# A minibinder against a bacterial isochorismatase-like domain-containing protein

Target sequence: MGRAAALGGGVSAAEPGALDVLQRERAVLIVVDLQEKLLPAIDGKERVLGSARLLIRAARELELPLVLTTQYEKGLGPAVPEVVAEAPDARPVDKVAFGCFGSEDFLARLGALPGRDQLLVAGIESHICVAQTVLGALGKGYRVHVAADAVGSRHAEDRELGLRRMERAGAVLSSTEMAVYELLGRSDGTAFKRLLPYLKDR

Starting binder, 79 residues: SRETEEANDRAFALSDLIVRASMAGRTAEARRYTEQFRRVAETGLVSTQVIQILYWYLTLYRPQEREAIEVLRRVLARR

Computed backbone of the complex, before any changes:
């Protein structure tokens, strides 16, 4: 996976990531550590869960690869039932590293997806596992989009610091709806018709 | 060892039961699980790593579980 060359040749701080638009054939949805023992402590947990569920459903309708992770599942519990229900066939990558790129199993899972160089990231905590995953992905040359309404931390300030850090590093700060519409790309397909009821329920 | 592995598993399971009972408002049930948790933690069979991660988990994500946190603090202090 090569690094993208800077486009346009603007000022030295140009942000080529801001022009990146998610494409159905390039994207992978990553959902980080939405676990039974962690989620109850998260500020905005209902928003995070609802947004992540919509993203997972969209990934199914659009046939996007999905990678779920857990942090030390034996000790911190499995993925929450609501996530499992949306992705019953997913097998989470269990890890002890905070950032997903510190897990050999995660790297192997991702490496099995050729041509998938766009990561759409959701999960918890924004300033720990999510941030370290996003920074790691950017360092490996991936294009990274963060669904800001689908990430959370125990404290709102930590979420805001995490988002700022990730954006500064070159991630696209997005939302669930922004991401889904980018992946759809068009309003005249079967996937749009199937997802519309869930987009309306936001 | 097998005994350590079993004790670790019991410690994790009891921690989970304490949290679930507390979240459901079942205070008497949570207290019974906490007593069982104390006995398992005090056997010396639960690895220090597991005691540490449970302590960090409860203090960060479930600070209201004061009795369970205190059990873990005491066990760590003795090691």
């Amino acid at each position: 996976m090569g690094r993208a060359a800077a486009l346009g040749g603007g000022v030295s701080a140009a942000e080529p990531g801001a022009l990146d638009v998610l494409q159905r054939e390039r994207a992978v949805l990553i959902v980080v550590d939405l676990q039974e023992k962690l989620l109850p402590a998260i500020d905005g947990k209902e928003r995070v869960l609802g947004s992540a569920r919509l993203l997972i459903r969209a990934a199914r309708e659009l046939e996007l690869p999905l990678v779920l992770t857990t942090q030390y599942e034996k000790g911190l519990g499995p993925a929450v039932p609501e996530v499992v229900a949306e992705a019953p066939d997913a097998r989470p990558v269990d890890k002890v590293a905070f950032g997903c790129f510190g897990s050999e199993d995660f790297l192997a899972r991702l490496g099995a997806l050729p041509g998938r160089d766009q990561l759409l990231v959701a999960g918890i905590e924004s300033h720990i596992c999510v941030a370290q995953t996003v920074l790691g992905a950017l360092g490996k040359g991936y294009r990274v989009h963060v669904a800001a309404d689908a990430v959370g931390s125990r404290h709102a300030e930590d979420r805001e610091l995490g988002l700022r850090r990730m954006e500064r590093a070159g991630a696209v700060l997005s939302s669930t709806e922004m991401a889904v519409y980018e992946l759809l790309g068009r309003s005249d397909g079967t996937a749009f018709k199937r997802l519309l009821p869930y987009l309306k329920d936001r | 060892s097998r005994e350590t592995e079993e004790a670790n598993d019991r410690a994790f399971a009891l921690s989970d039961l304490i949290v679930r009972a507390s979240m459901a408002g079942r205070t008497a049930e949570a207290r019974r699980y906490t007593e069982q948790f104390r006995r398992v933690a005090e056997t010396g069979l639960v690895s220090t790593q597991v005691i540490q991660i449970l302590y960090w988990y409860l203090t960060l994500y479930r600070p209201q579980e004061r009795e369970a946190i205190e059990v873990l603090r005491r066990v760590l202090a003795r090691r």

The binder meets a patch of target loops and helices. From binder helix 1, D9 and R20 form salt bridges with target K74 and E36, and F12 lies against target Y72, K74 and G75. From helix 3, I53, Y57, L60 and Y61 together cover target K37, L38, Y72, L76, E125 and R154.

All structures and binding outcomes here are computed predictions, and none has been measured. Each mutant is made from, and compared with, the reference, meaning the best design so far.

## Helix 1 near target K37

S15D replaces a binder serine that only grazes target K37. Relative to the reference, the change makes the predicted interaction weaker. The model cannot place the mutant reliably, so there are no contacts to explain why an acid near this lysine fails to help.

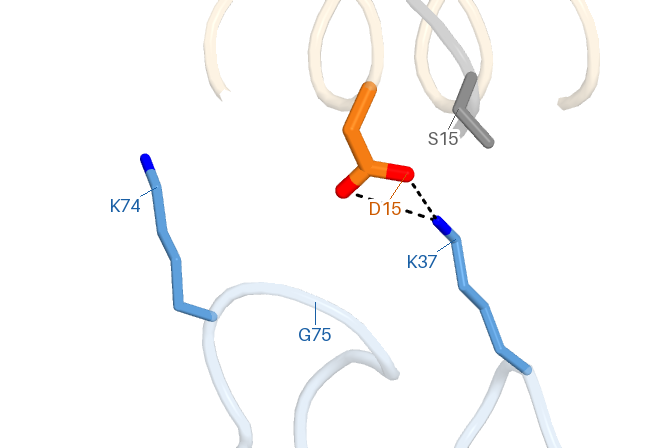
S15D with target K37, K74 and G75, showing the old side chain in gray, the new one in orange and target residues in blue. Throughout, dashed lines are the polar contacts of just the one model drawn; some don't hold up in repeat predictions, and the text doesn't count them.

## Along helix 3

I51L alters a binder residue with no steady target contact. Predicted binding improves, and the mutant becomes the reference. L51 has no steady contact either, but binder W56 now meets target Q71, and binder L60 gains a backbone hydrogen bond with target R154. Binder F12 and Y61 lose packing against target K74 and E125, respectively, and binder Y57 loses its hydrogen bond to the target K37 backbone. Leucine suits helices better than isoleucine and may help indirectly by settling helix 3.

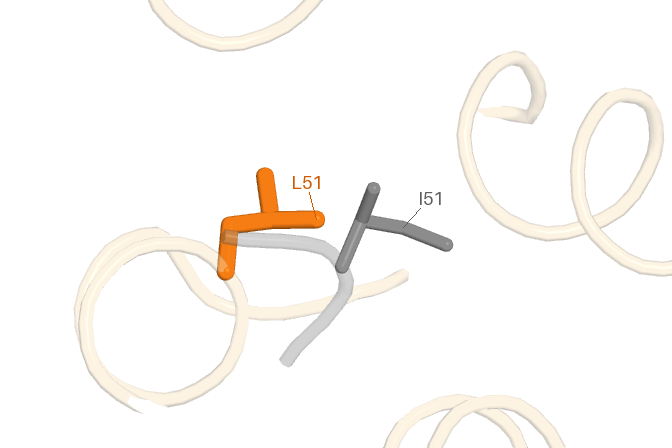
I51L, with no target residue close enough to be drawn.

L60M changes the binder leucine that rests against target R154. The mutant is predicted to be a worse binder and is dropped. M60 keeps both the packing and the backbone hydrogen bond, while binder W56 leaves target Q71 and binder Y61 regains packing with target E125. The contacts give no clear cause, though methionine's flexibility may carry a cost.

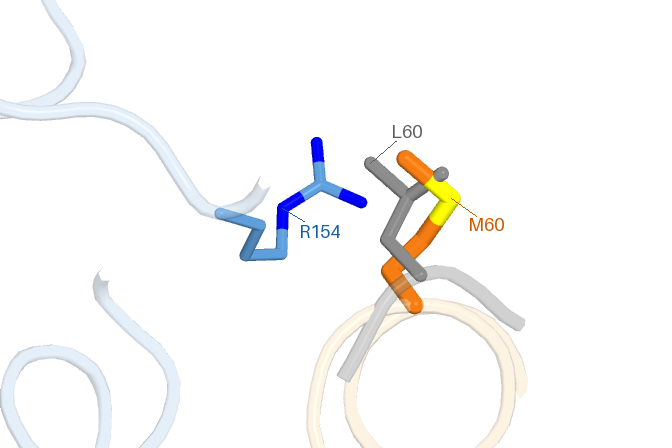
L60M with target R154.

## The aromatic residues near target Y72 and L76

F12V shrinks the binder side chain lying on target Y72 and G75. With it, the design ranks below the reference in predicted binding. No reliable pose emerges. Valine branches at the beta carbon, next to the backbone, which may suit this helical position poorly.

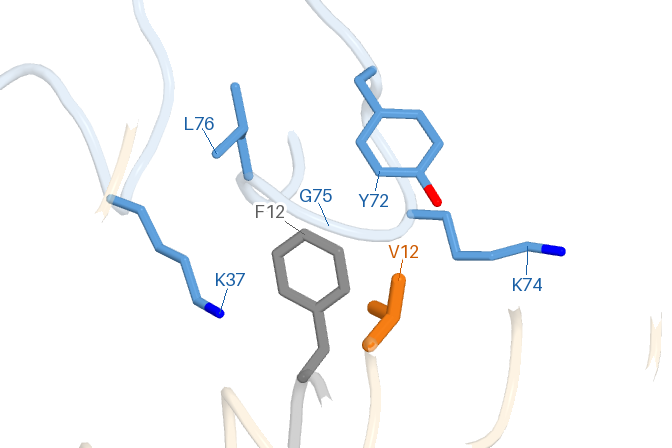
F12V with target K37, Y72, K74, G75 and L76.

Y57E puts an acid in place of the binder ring that covers target K37, L38 and L76. Its predicted effect is to weaken binding greatly. The mutant has no dependable placement, plausibly because a carboxylate is costly to bury against two leucines and cannot replace the ring's nonpolar surface.

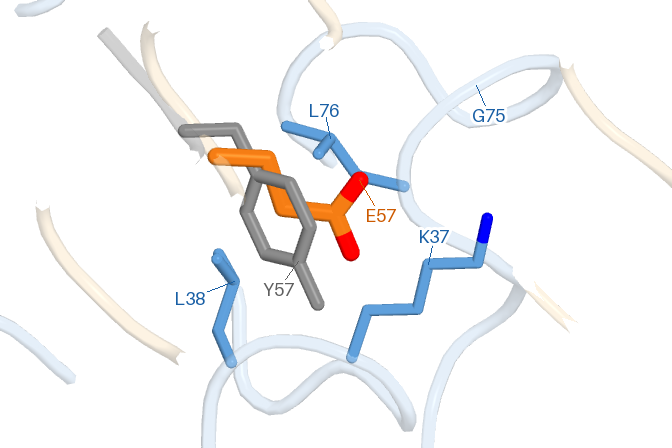
Y57E with target K37, L38, G75 and L76.

## Helix 1 at positions 16 and 19

D16A removes the binder carboxylate that pairs with target K37. Modelled target engagement is reduced relative to the reference. The complex cannot be placed with confidence, which suggests that the salt bridge helps position this version of the binder.

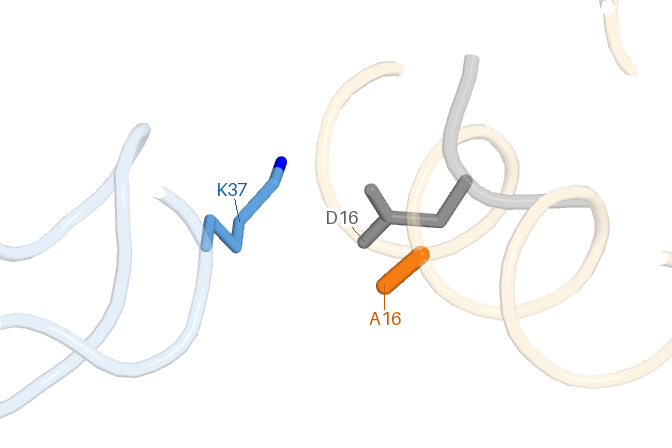
D16A with target K37.

V19F enlarges a binder residue that has no consistent contact with the target. The change makes the predicted interaction stronger and is kept alongside I51L. F19 makes no steady contact in this model either, but binder Y57 recovers its hydrogen bond to the target K37 backbone. The benefit may be indirect.

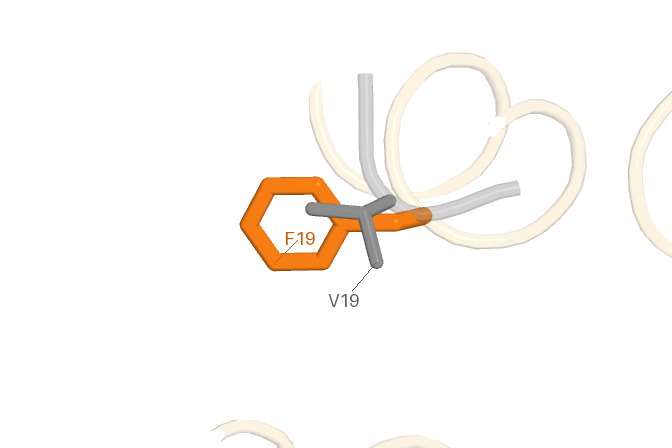
V19F, with no target residue near enough to be shown.

## Helix 3 near target E125

Y61Q replaces the binder tyrosine that touches target L38, A41 and R154 and hydrogen-bonds to target E125. Predicted binding is sharply reduced. Q61 keeps the three packing partners but lacks the hydrogen bond. Binder F12 and W56 lose target L76, W56 picks up target L38, and binder Y57 loses its bond to the target backbone. A rigid ring holding a hydroxyl toward E125 probably anchors this region.

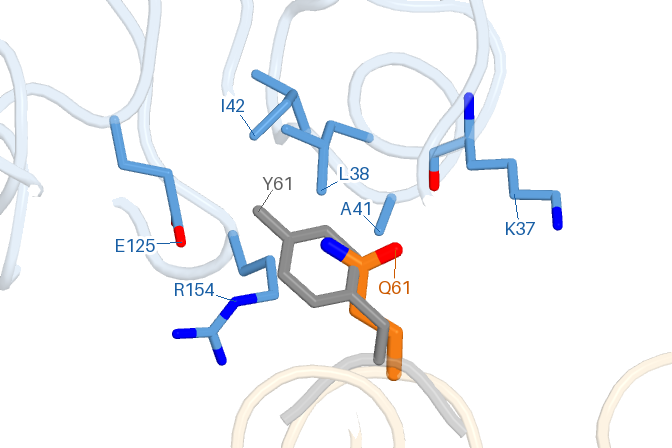
Y61Q with target L38, A41, E125 and R154.

## The contact face of helix 1

F12N puts a small amide where the binder ring now touches target Y72, G75 and L76. The mutant is predicted to be a better binder and becomes the reference. N12 hydrogen-bonds to target Y72 and sits against Y72, K74 and G75. Binder F19 reaches target K37, binder R20 pairs with target E36, and binder Y61 packs against target E125.

Three contacts disappear: the salt bridge from binder D16 to target K37, the packing of binder V50 on target Y72, and the backbone hydrogen bond between binder L60 and target R154. The gain may owe as much to this reseating as to the new hydrogen bond.

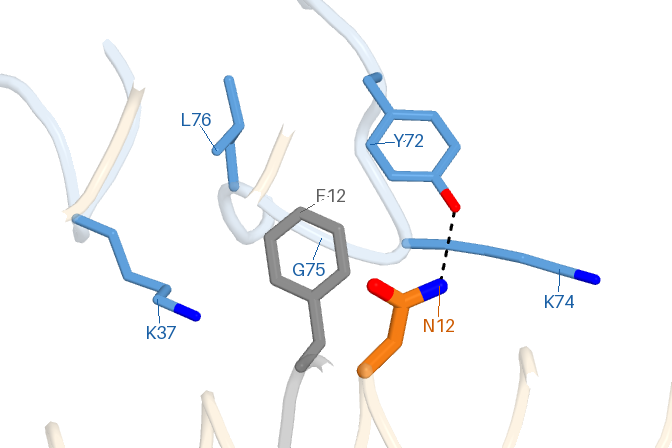
F12N with target K37, Y72, K74, G75 and L76.

D9R reverses the charge of the binder residue paired with target K74. The design ranks below the reference in predicted binding. R9 finds no steady partner, and the likely cause is the exchange of a salt bridge for two like charges.

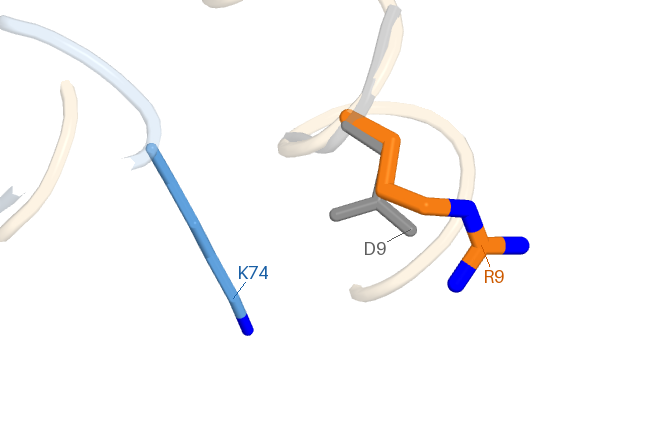
D9R with target K74.

S15D is now made on the current reference, where binder S15 still only brushes target K37. Its predicted effect is to weaken binding severely. The binder adopts a different pose, with D15 forming salt bridges to target R57 and R60. These evidently do not make up for leaving the original arrangement.

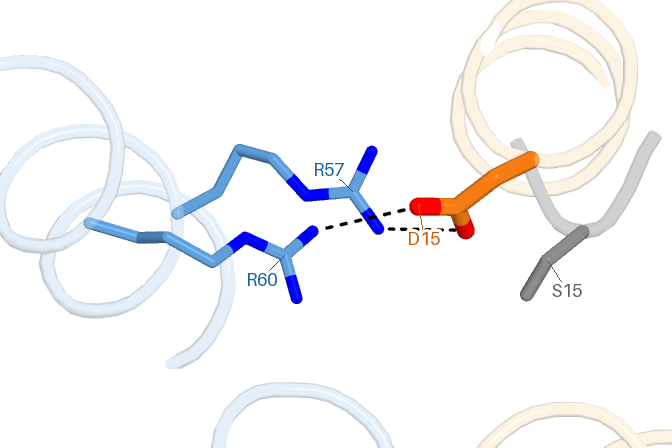
S15D with target R57 and R60, with the old binder laid onto the new pose.

N12T replaces the binder amide that hydrogen-bonds to target Y72 and touches target K74 and G75. Computed engagement falls far below that of the reference. T12 touches only G75. The contacts that binder F19, R20 and Y61 gained with asparagine vanish, while those of binder D16 and V50 return. Threonine is beta-branched like valine, which supports the idea that this shape fits poorly here.

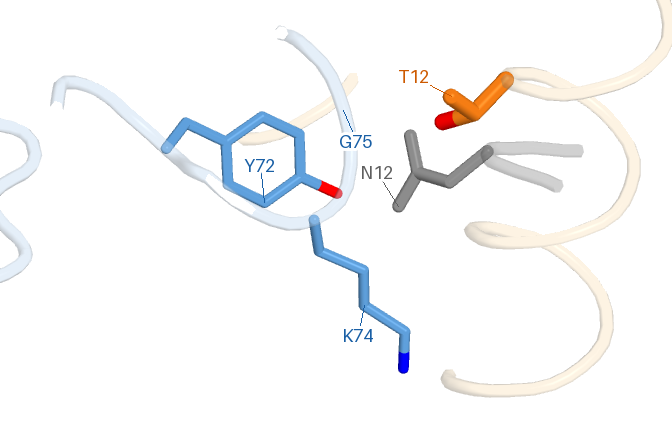
N12T with target Y72, K74 and G75.

## The helix 3 tyrosines around target L38

Y61W enlarges the binder ring that contacts target L38, E125 and R154. The change makes the predicted interaction weaker. W61 keeps those neighbours and adds target A41 and I42, but makes no hydrogen bond to E125. Binder L60 trades its packing on target R154 for a backbone hydrogen bond. As with glutamine, the missing bond to E125 is a likely cause, and broader packing does not appear to compensate.

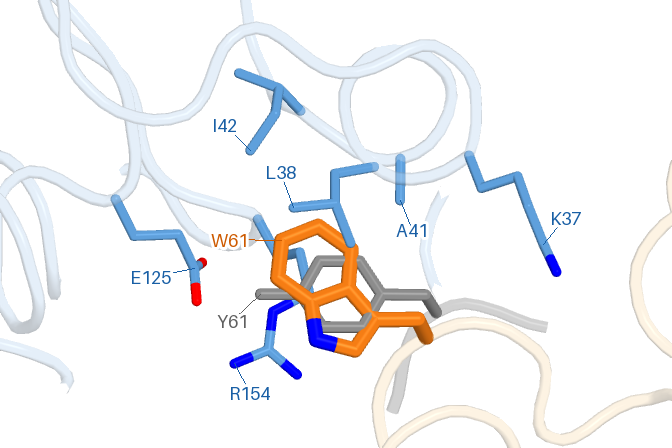
Y61W with target L38, A41, I42, E125 and R154.

Y57A removes the binder ring that lies across target K37, L38 and L76, along with its hydrogen bond to the K37 backbone. Predicted binding is reduced. A57 reaches only L76, although binder L54 gains a contact with target G75. Either the lost packing or the lost hydrogen bond could be responsible.

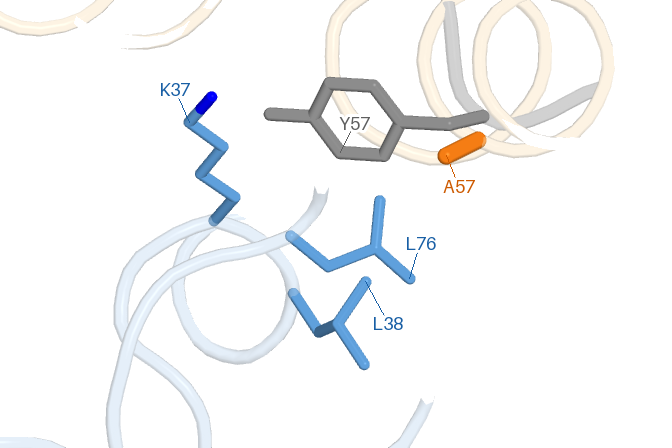
Y57A with target K37, L38 and L76.

Y57F takes from the same binder tyrosine only the hydroxyl that bonds to the target K37 backbone. The change is predicted to be about neutral, and the reference keeps tyrosine. F57 retains all three packing partners without the hydrogen bond. Together with the alanine and glutamate mutants, this points to the ring as the important part.

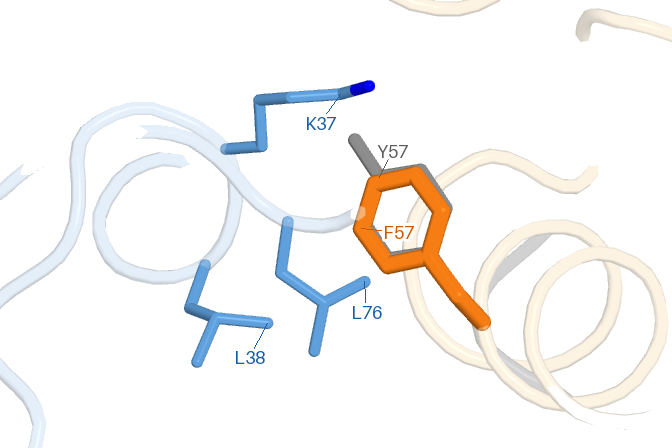
Y57F with target K37, L38 and L76.

## Position 12 beside target K74

N12L puts a nonpolar side chain of similar shape in place of the binder asparagine that contacts target Y72, K74 and G75. The design ranks above the reference in predicted binding and replaces it. L12 touches only K74, the hydrogen bond to Y72 is gone, and binder W56 loses target F98. The contacts do not explain the gain, but leucine's strong preference for helices may contribute.

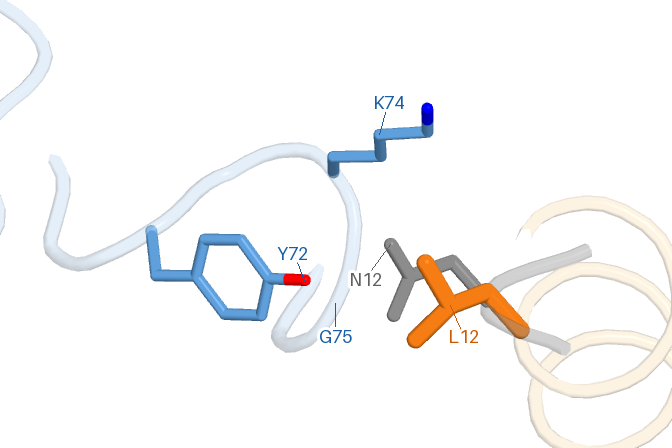
N12L with target Y72, K74 and G75.

L12M swaps the binder leucine resting on target K74 for a longer, unbranched side chain. Its predicted effect is to weaken binding greatly. M12 also rests on K74, so the contacts again offer no explanation. Methionine is nonpolar and favors helices too, which suggests that leucine's shape and lower flexibility matter.

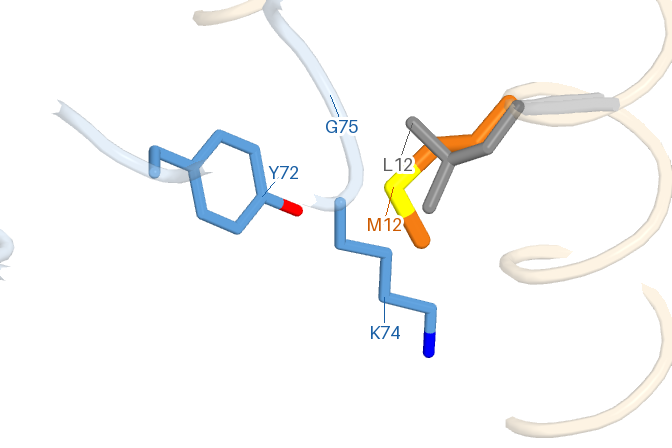
L12M with target Y72, K74 and G75.

## The whole interface

The best design is F12L/V19F/I51L: SRETEEANDRALALSDLIFRASMAGRTAEARRYTEQFRRVAETGLVSTQVLQILYWYLTLYRPQEREAIEVLRRVLARR

It is predicted to bind far better than the starting design, and its interface is modelled with confidence. In this complex, binder F19 lies against target E36, K37 and P40.

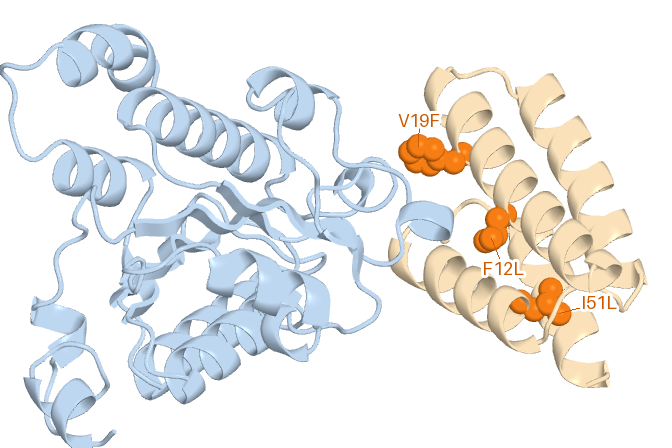
The final complex, with the target in pale blue, the binder in pale orange and the side chains that differ from the start as orange spheres.

On binder helix 3, the predictions favor two aromatic anchors. Position 57 needs a ring over target K37, L38 and L76, with tyrosine and phenylalanine about equal. Position 61 does best as tyrosine, hydrogen-bonded to target E125. Leucine is preferred to methionine at 60 and to isoleucine at 51. Binder I53 covers target Y72, though no alternative is tested there.

On binder helix 1, the predictions favor aspartate at 9 opposite target K74 and phenylalanine at 19, while the unvaried R20 pairs with target E36. Position 12 does best with leucine, followed by asparagine and phenylalanine, all of which branch at the gamma carbon. Aspartate is preferred to alanine at 16, at least in a design where it pairs with target K37.

The binder changes that the predictions advise against are arginine at 9, beta-branched residues or methionine at 12, aspartate at 15, loss of the ring at 57 (especially to an acid), and replacements at 61 that give up the hydrogen bond to target E125.